Q: How does a small protein grip a surface where charged side chains, which favor water, lie among greasy ones, which favor burial? The target is a RelE/StbE family mRNA interferase toxin from a type II toxin-antitoxin system of Pseudomonadota.

Its sequence is: MKLIWARPSAADRRAIRDYIAQENPAAALALDELFSEKALLLTKHPGIGRPGRIVGTRELVIQRNYILIYRVIGGVVRVLGLVHAARQWPPTP

The starting 88-residue minibinder is: SPYTAAQVEEITREMAAAFVRENPQFRDYGEKVVRLLEQVKRDNPGDEAAKVRGFAAIYRELHIVIHTQRHVELDESGEAEGAAALVQ

Here is the predicted structure of the unmutated complex.
Amino acid sequence: MKLIWARPSAADRRAIRDYIAQENPAAALALDELFSEKALLLTKHPGIGRPGRIVGTRELVIQRNYILIYRVIGGVVRVLGLVHAARQWPPTP
Amino acid sequence: SPYTAAQVEEITREMAAAFVRENPQFRDYGEKVVRLLEQVKRDNPGDEAAKVRGFAAIYRELHIVIHTQRHVELDESGEAEGAAALVQ
């Protein structure tokens, strides 16, 4: 299968990397590499995620706190988003 | 937590309302969010910290739903078409 990161999901990756890099650049890079590795794993095992919150999506949990949101359509894994499940609580200004 | 229970409830309620205005197909989901907020209040009378935790859990769930729906809409509109940044 092919892997595509939709533009919004690539922006999500960059935002996470930039946020962590403020405190720990090495950890930011390692985590971003892990996101890439997990997304590539979906090209071999697209069913390892769970049905997503939105109909037609699937979700893969990474390191307990990150959720990679994707679809599988026509032999392509399309990554739609990447979110931190708990980091932004309570809402920050 | 810099927010009171009332503040987290209000923010969550307003966010759900705005989401439903933009996405009318989610009306029933928005009503569920309101019911869950009311349930947190019923379940935790006089317990501010428990209400903050309950409202914040609802907020986080709603935030993920909104984020995901926005990205699905961009993908279906074709705006994500040609987004090949990190194609393996």

A: Mostly through its third helix, in this case. The structures are computed, and every effect comes from comparing predicted interfaces, with nothing measured.

Q: The binder's loop residue F26 rests against target I54. Is the F26D variant a stronger binder than the starting design?

A: No, it is predicted to be weaker, with no reliable placement on the target. A short, charged aspartate is probably a poor partner for isoleucine.

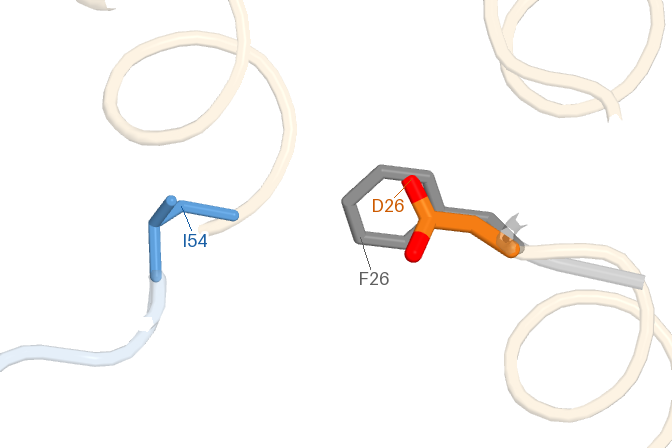
F26D beside target I54, with the old side chain gray, the new one orange and the target's residues blue. In every panel, a dashed line is a polar contact in that particular model; the text counts only contacts that most of the models share.

Q: In helix 3, binder A56 meets target W89, and binder Q69 grazes target I54. What's the verdict on A56I/Q69S?

A: Unfavorable: weaker predicted binding, and an uncertain pose. Isoleucine may crowd the tryptophan, though either change could be responsible.

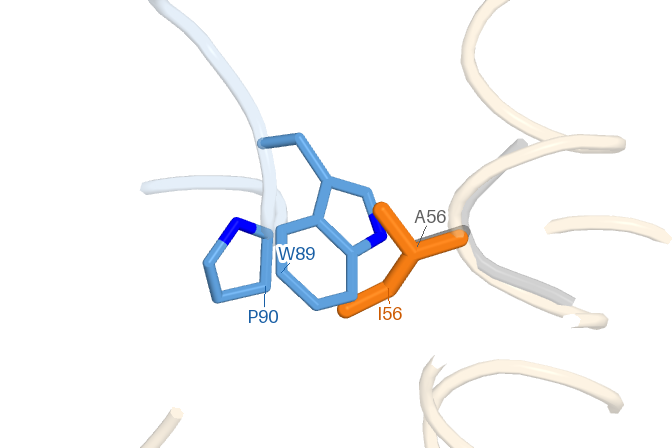
A56I with target W89 and P90.

Q: On the same helix, E61 forms a salt bridge with target R53. Does E61I improve binding?

A: No, predicted binding gets worse. The new contacts are unclear, but isoleucine cannot pair with a positive charge, which is the likely cost.

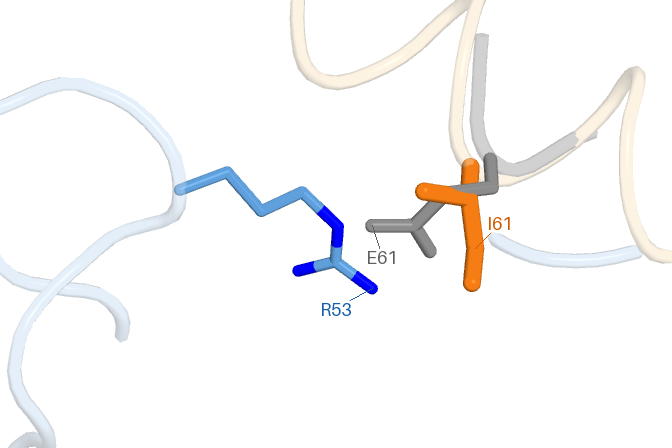
E61I with target R53.

Q: Binder V65, one turn along, also lies against target R53. How does binding shift, if at all, with V65Y?

A: It shifts downward in the prediction, and no dependable pose emerges. Tyrosine may be too large for the space valine fills.

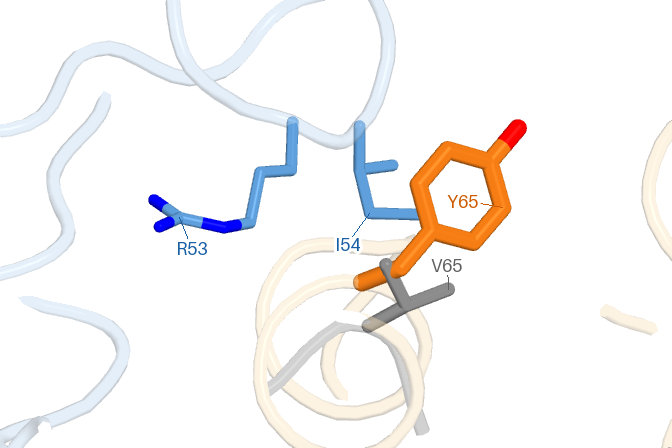
V65Y with target R53 and I54.

Q: Binder I64 touches target R53 too, while binder H71 contacts target P8 and L80 and hydrogen-bonds to D12. How does I64E/H71Y alter recognition?

A: Predicted recognition worsens, leaving the arrangement in doubt. Losing a nonpolar contact or disturbing the hydrogen bond could each explain it.

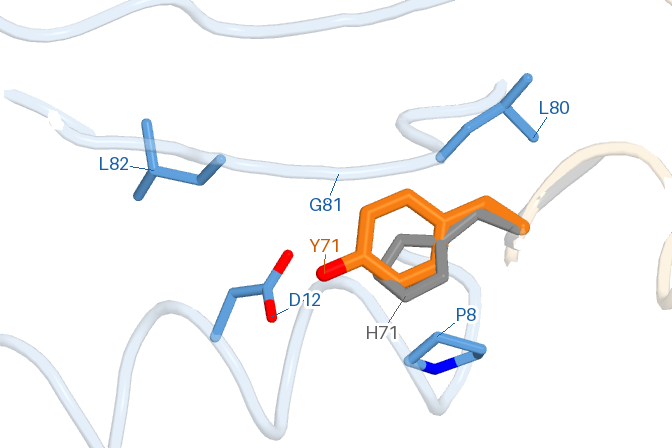
H71Y with target P8, D12 and L80.

Q: Binder I11, in helix 1, has no consistent partner, and V87, in the tail, brushes target L3. Is I11T/V87A stronger than the running best?

A: No, it is predicted to be equivalent, and is not kept. Neither new residue holds a steady contact, although the pose moves and binder E61 loses its packing against target R53.

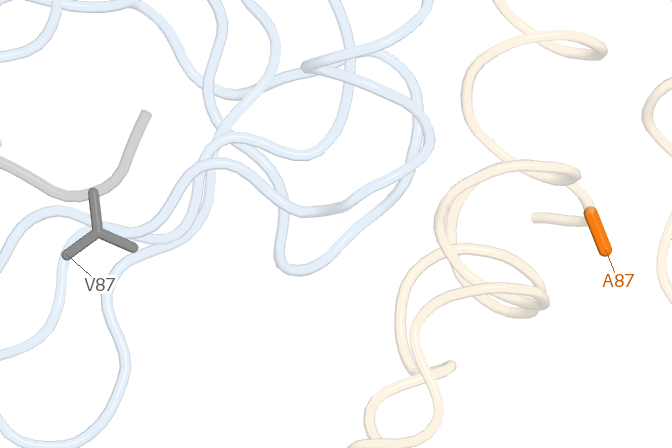
V87A, with no target residue near enough to draw.

Q: Back in helix 3, R60 leans on target W89, and V72 skims target I54, T57 and L80. What's the verdict on R60L/V72D?

A: Unfavorable: binding is expected to weaken, and the pose is unresolved. Aspartate may be costly near nonpolar side chains, or leucine may lack arginine's reach.

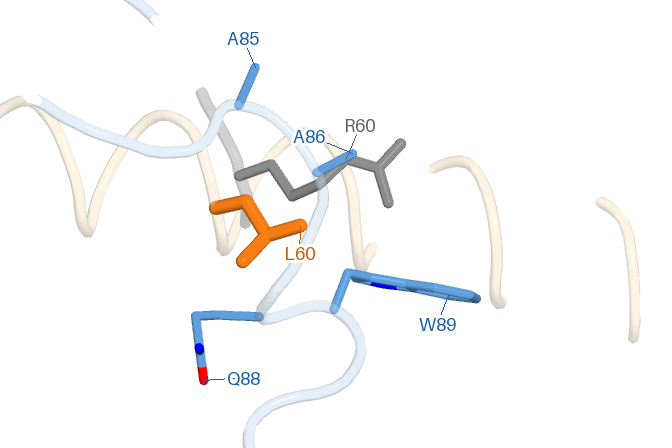
R60L with target Q88 and W89.

Q: Does E61T, a small polar replacement for the binder's salt bridge to target R53, improve binding?

A: No, modelled binding is worse, without a trustworthy pose. Two uncharged replacements now fare poorly, suggesting that glutamate's charge and reach matter.

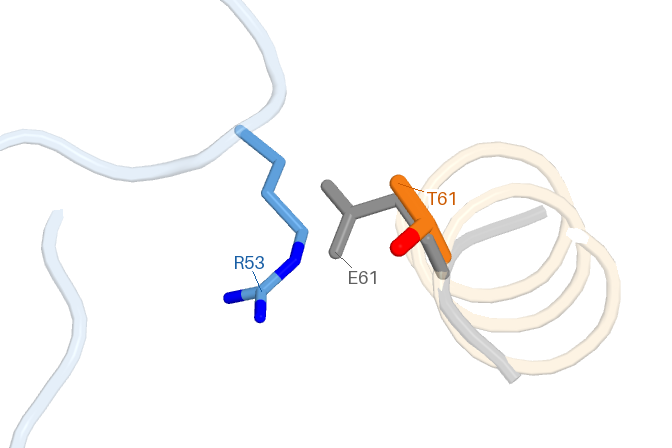
E61T with target R53.

Q: Binder R60 contacts target W89, and binder L74 sits against target P8. How does binding shift with R60Y/L74Y?

A: Downward, by the prediction, with no settled placement. The rigid rings may fit poorly on this helix, but their effects cannot be separated.

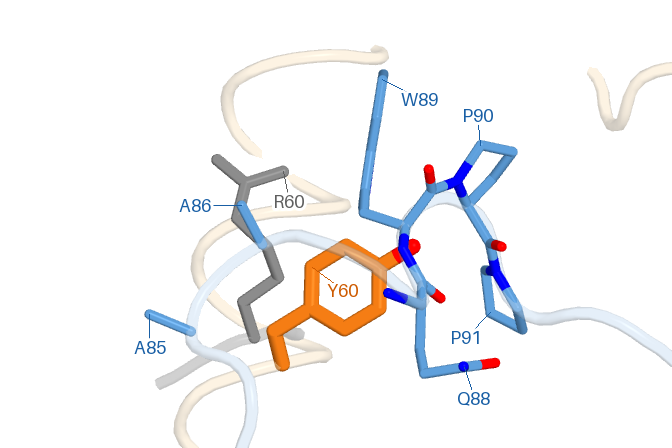
R60Y with target Q88, W89 and P90.

Q: A83, in the binder's tail, touches target A6 and R7. How does A83V alter recognition?

A: Predicted recognition is essentially unchanged. Valine keeps no steady contact, so this part of the tail probably contributes little. The starting design remains the running best.

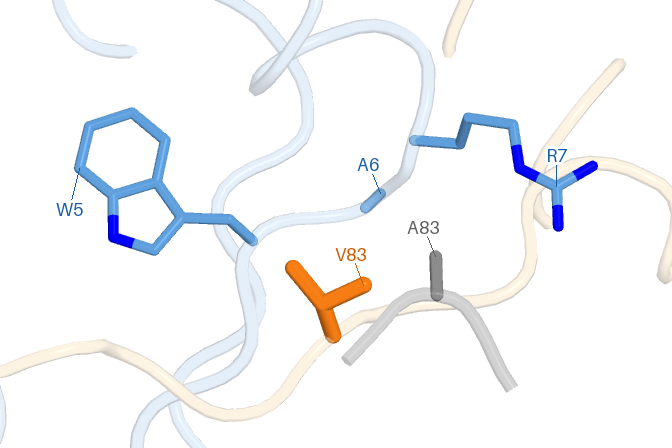
A83V with target W5, A6 and R7.

Q: Binder E10, in helix 1, has no regular target contact, and Q69 only grazes target I54. Is E10R/Q69L stronger than the running best?

A: Yes, it is predicted to be stronger, and both changes carry forward. Binder L69 now packs against target I54, while R10 finds no steady partner. Binder R60 gains contact with target Q88, and binder H71 trades its hydrogen bond to target D12 for one to the L80 backbone. Pairing leucine with isoleucine plausibly helps, though neither change is tested alone.

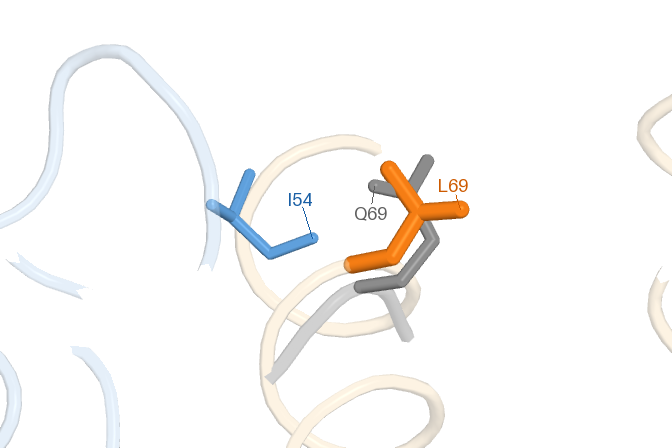
Q69L with target I54.

Q: Binder V72 lightly touches target I54, T57, R71 and L80. Does V72L improve binding?

A: No, the prediction is roughly neutral, so valine stays. Leucine sits more snugly against target T57, R71 and L80, but binder Y59 and R60 lose contact with target P90 and Q88 respectively, perhaps cancelling the gain.

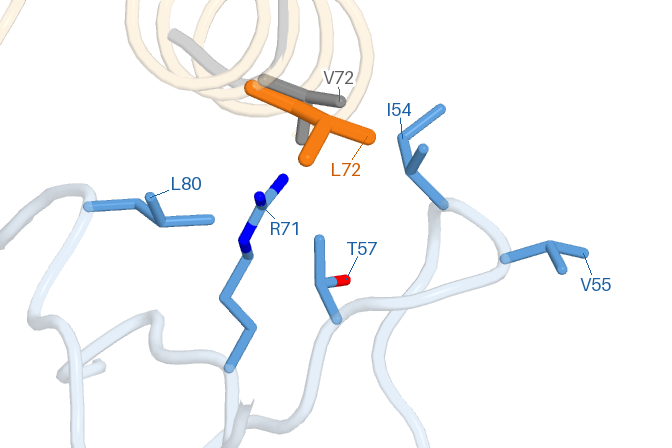
V72L with target T57, R71 and L80.

Q: Binder L69 covers target I54, while binder D75 forms salt bridges with target R71 and R78 and touches L80. What's the verdict on L69G/D75W?

A: Very unfavorable: far weaker predicted binding, with no credible pose. Glycine removes packing and tends to loosen helices, and tryptophan replaces a matched charge with bulk. Both may contribute.

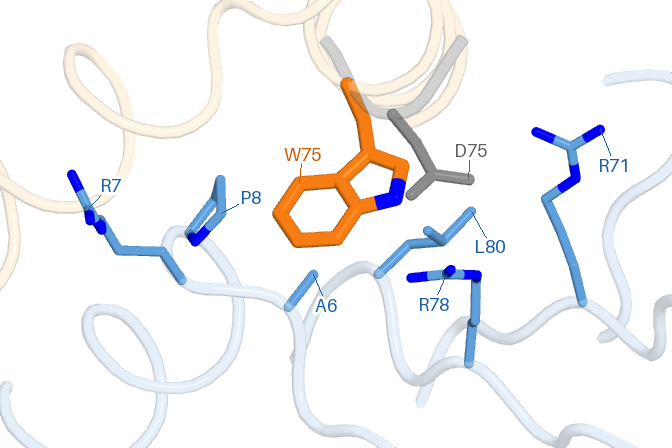
D75W with target R71, R78 and L80.

Q: Binder L74 rests on target P8. How does binding shift with L74F?

A: It shifts downward in the prediction, and the contacts become uncertain. Together with the earlier variant containing tyrosine here, this hints that aromatic rings fit less well than leucine.

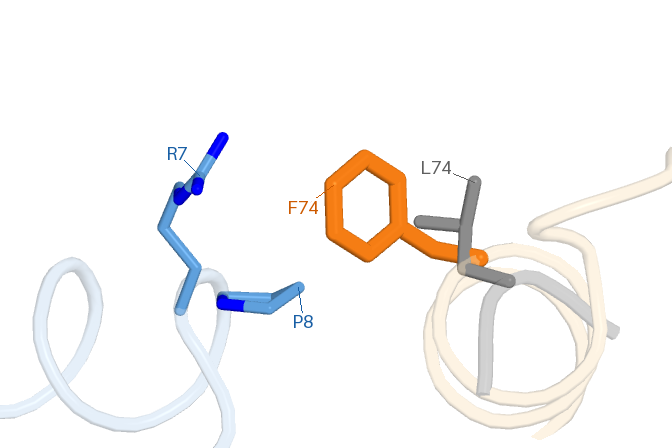
L74F with target R7 and P8.

Q: H67, in the binder's third helix, hydrogen-bonds to target D12 and touches V83. How does H67F alter recognition?

A: Predicted recognition improves, making this the running best. Phenylalanine lies against target D12, I69, G81, L82 and V83, and probably suits this largely nonpolar patch better. Binder H71 regains its hydrogen bond to target D12 and touches G81, while binder Y3 and Y59 lose some contacts with the target's tail and Y59 gains one.

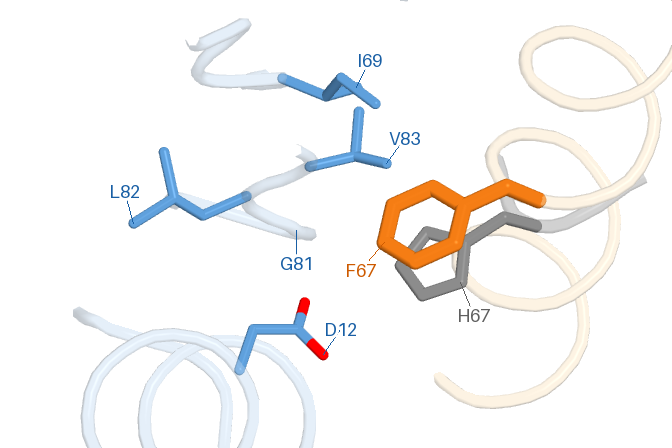
H67F with target D12, I69, G81, L82 and V83.

Q: With binder F67 covering that patch beside target D12, is F67R stronger than the running best?

A: No, it is predicted to be far weaker. Arginine forms a salt bridge with target D12 and still touches V83, but leaves I69, G81 and L82, and binder Y3, H71 and L74 lose contacts too. A charge pair apparently cannot repay the lost packing.

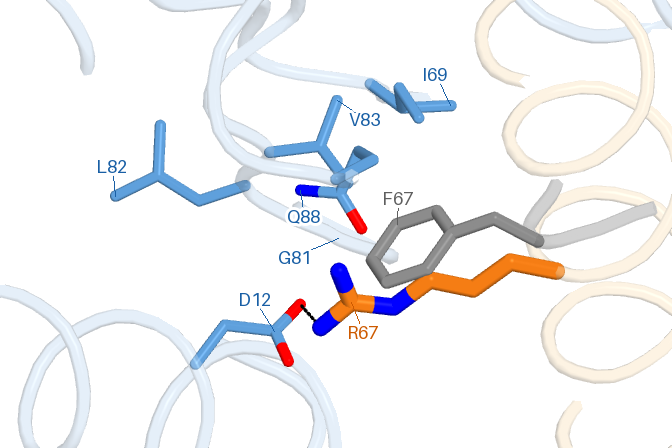
F67R with target D12, I69 and V83.

Q: Binder V52, earlier in helix 3, just reaches target W89. What's the verdict on V52R?

A: Indifferent: no real difference in predicted binding, so it is not kept. Arginine does lie against the tryptophan, but that contact seems to add little.

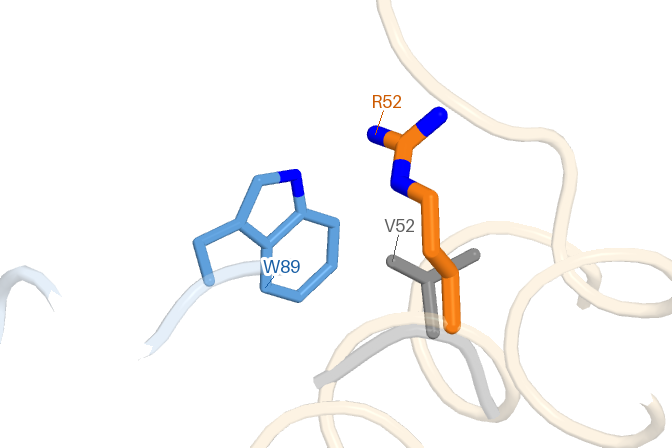
V52R with target W89.

Q: Binder H71 hydrogen-bonds to target D12 and contacts L80 and G81. Does H71R improve binding?

A: Yes, predicted binding improves, and this becomes the running best. The arginine forms a salt bridge with target D12, packs against P8 and L80, and hydrogen-bonds to both their backbones. Its reach and multiple hydrogen-bond donors probably outweigh some packing lost by binder Y59 and F67.

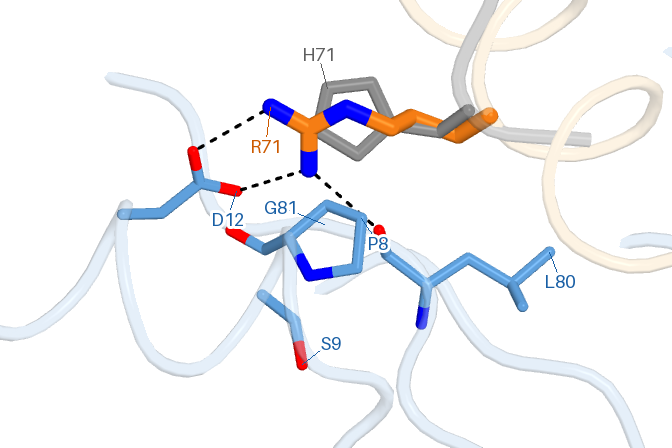
H71R with target P8, D12 and L80.

Q: Binder A56 touches target W89, and binder I64 touches target R53. How does A56W/I64E alter recognition?

A: Predicted recognition worsens greatly, with no reliable pose. Tryptophan may crowd target W89, and glutamate may sacrifice packing despite the nearby positive charge. Both ideas fit earlier variants, but neither change is isolated.

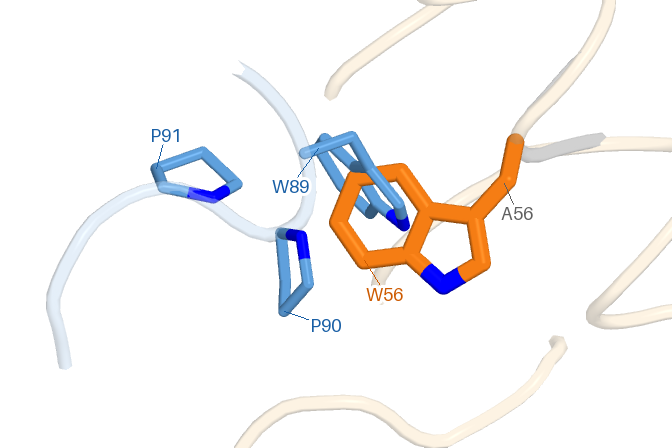
A56W with target W89, P90 and P91.

Q: Which design comes out best overall?

A: The one carrying E10R/H67F/Q69L/H71R. Its modelled interface is confident, and its predicted binding is far better than that of the start.

Its sequence is: SPYTAAQVERITREMAAAFVRENPQFRDYGEKVVRLLEQVKRDNPGDEAAKVRGFAAIYRELHIVIFTLRRVELDESGEAEGAAALVQ

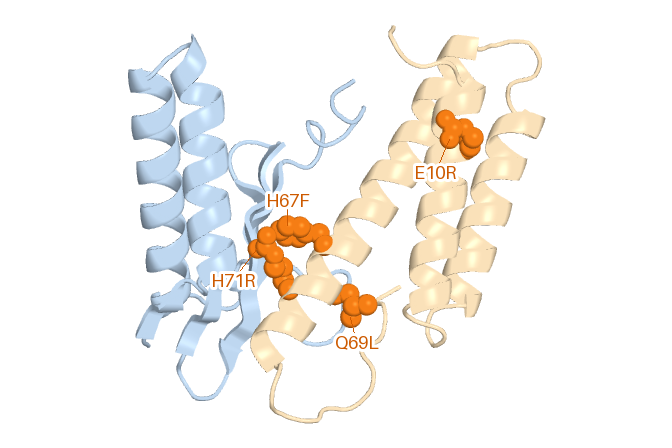
The final complex, with the target pale blue, the binder pale orange and side chains that differ from the start as orange spheres.

Q: So what does this target want from a binder?

A: The predictions favor a helix combining nonpolar packing with well-placed charges. Binder F67 covers target I69, G81 and V83, while binder F26, T68 and L69 gather around target I54. Binder R71 pairs with target D12 and bonds to nearby backbone. Acidic binder residues E61, D75 and E76 meet the target's R53, R78 and R71 respectively. Binder A56 and Y59 lie against target W89, with a small residue probably preferable at 56.

In the binder, the predictions argue against removing the charge at 61, putting aspartate at 26 or arginine at 67, and placing aromatic rings at 65 or 74. Arginine reaches target D12 from either 67 or 71, yet is favored only at 71, where it leaves the phenylalanine covering the nonpolar patch.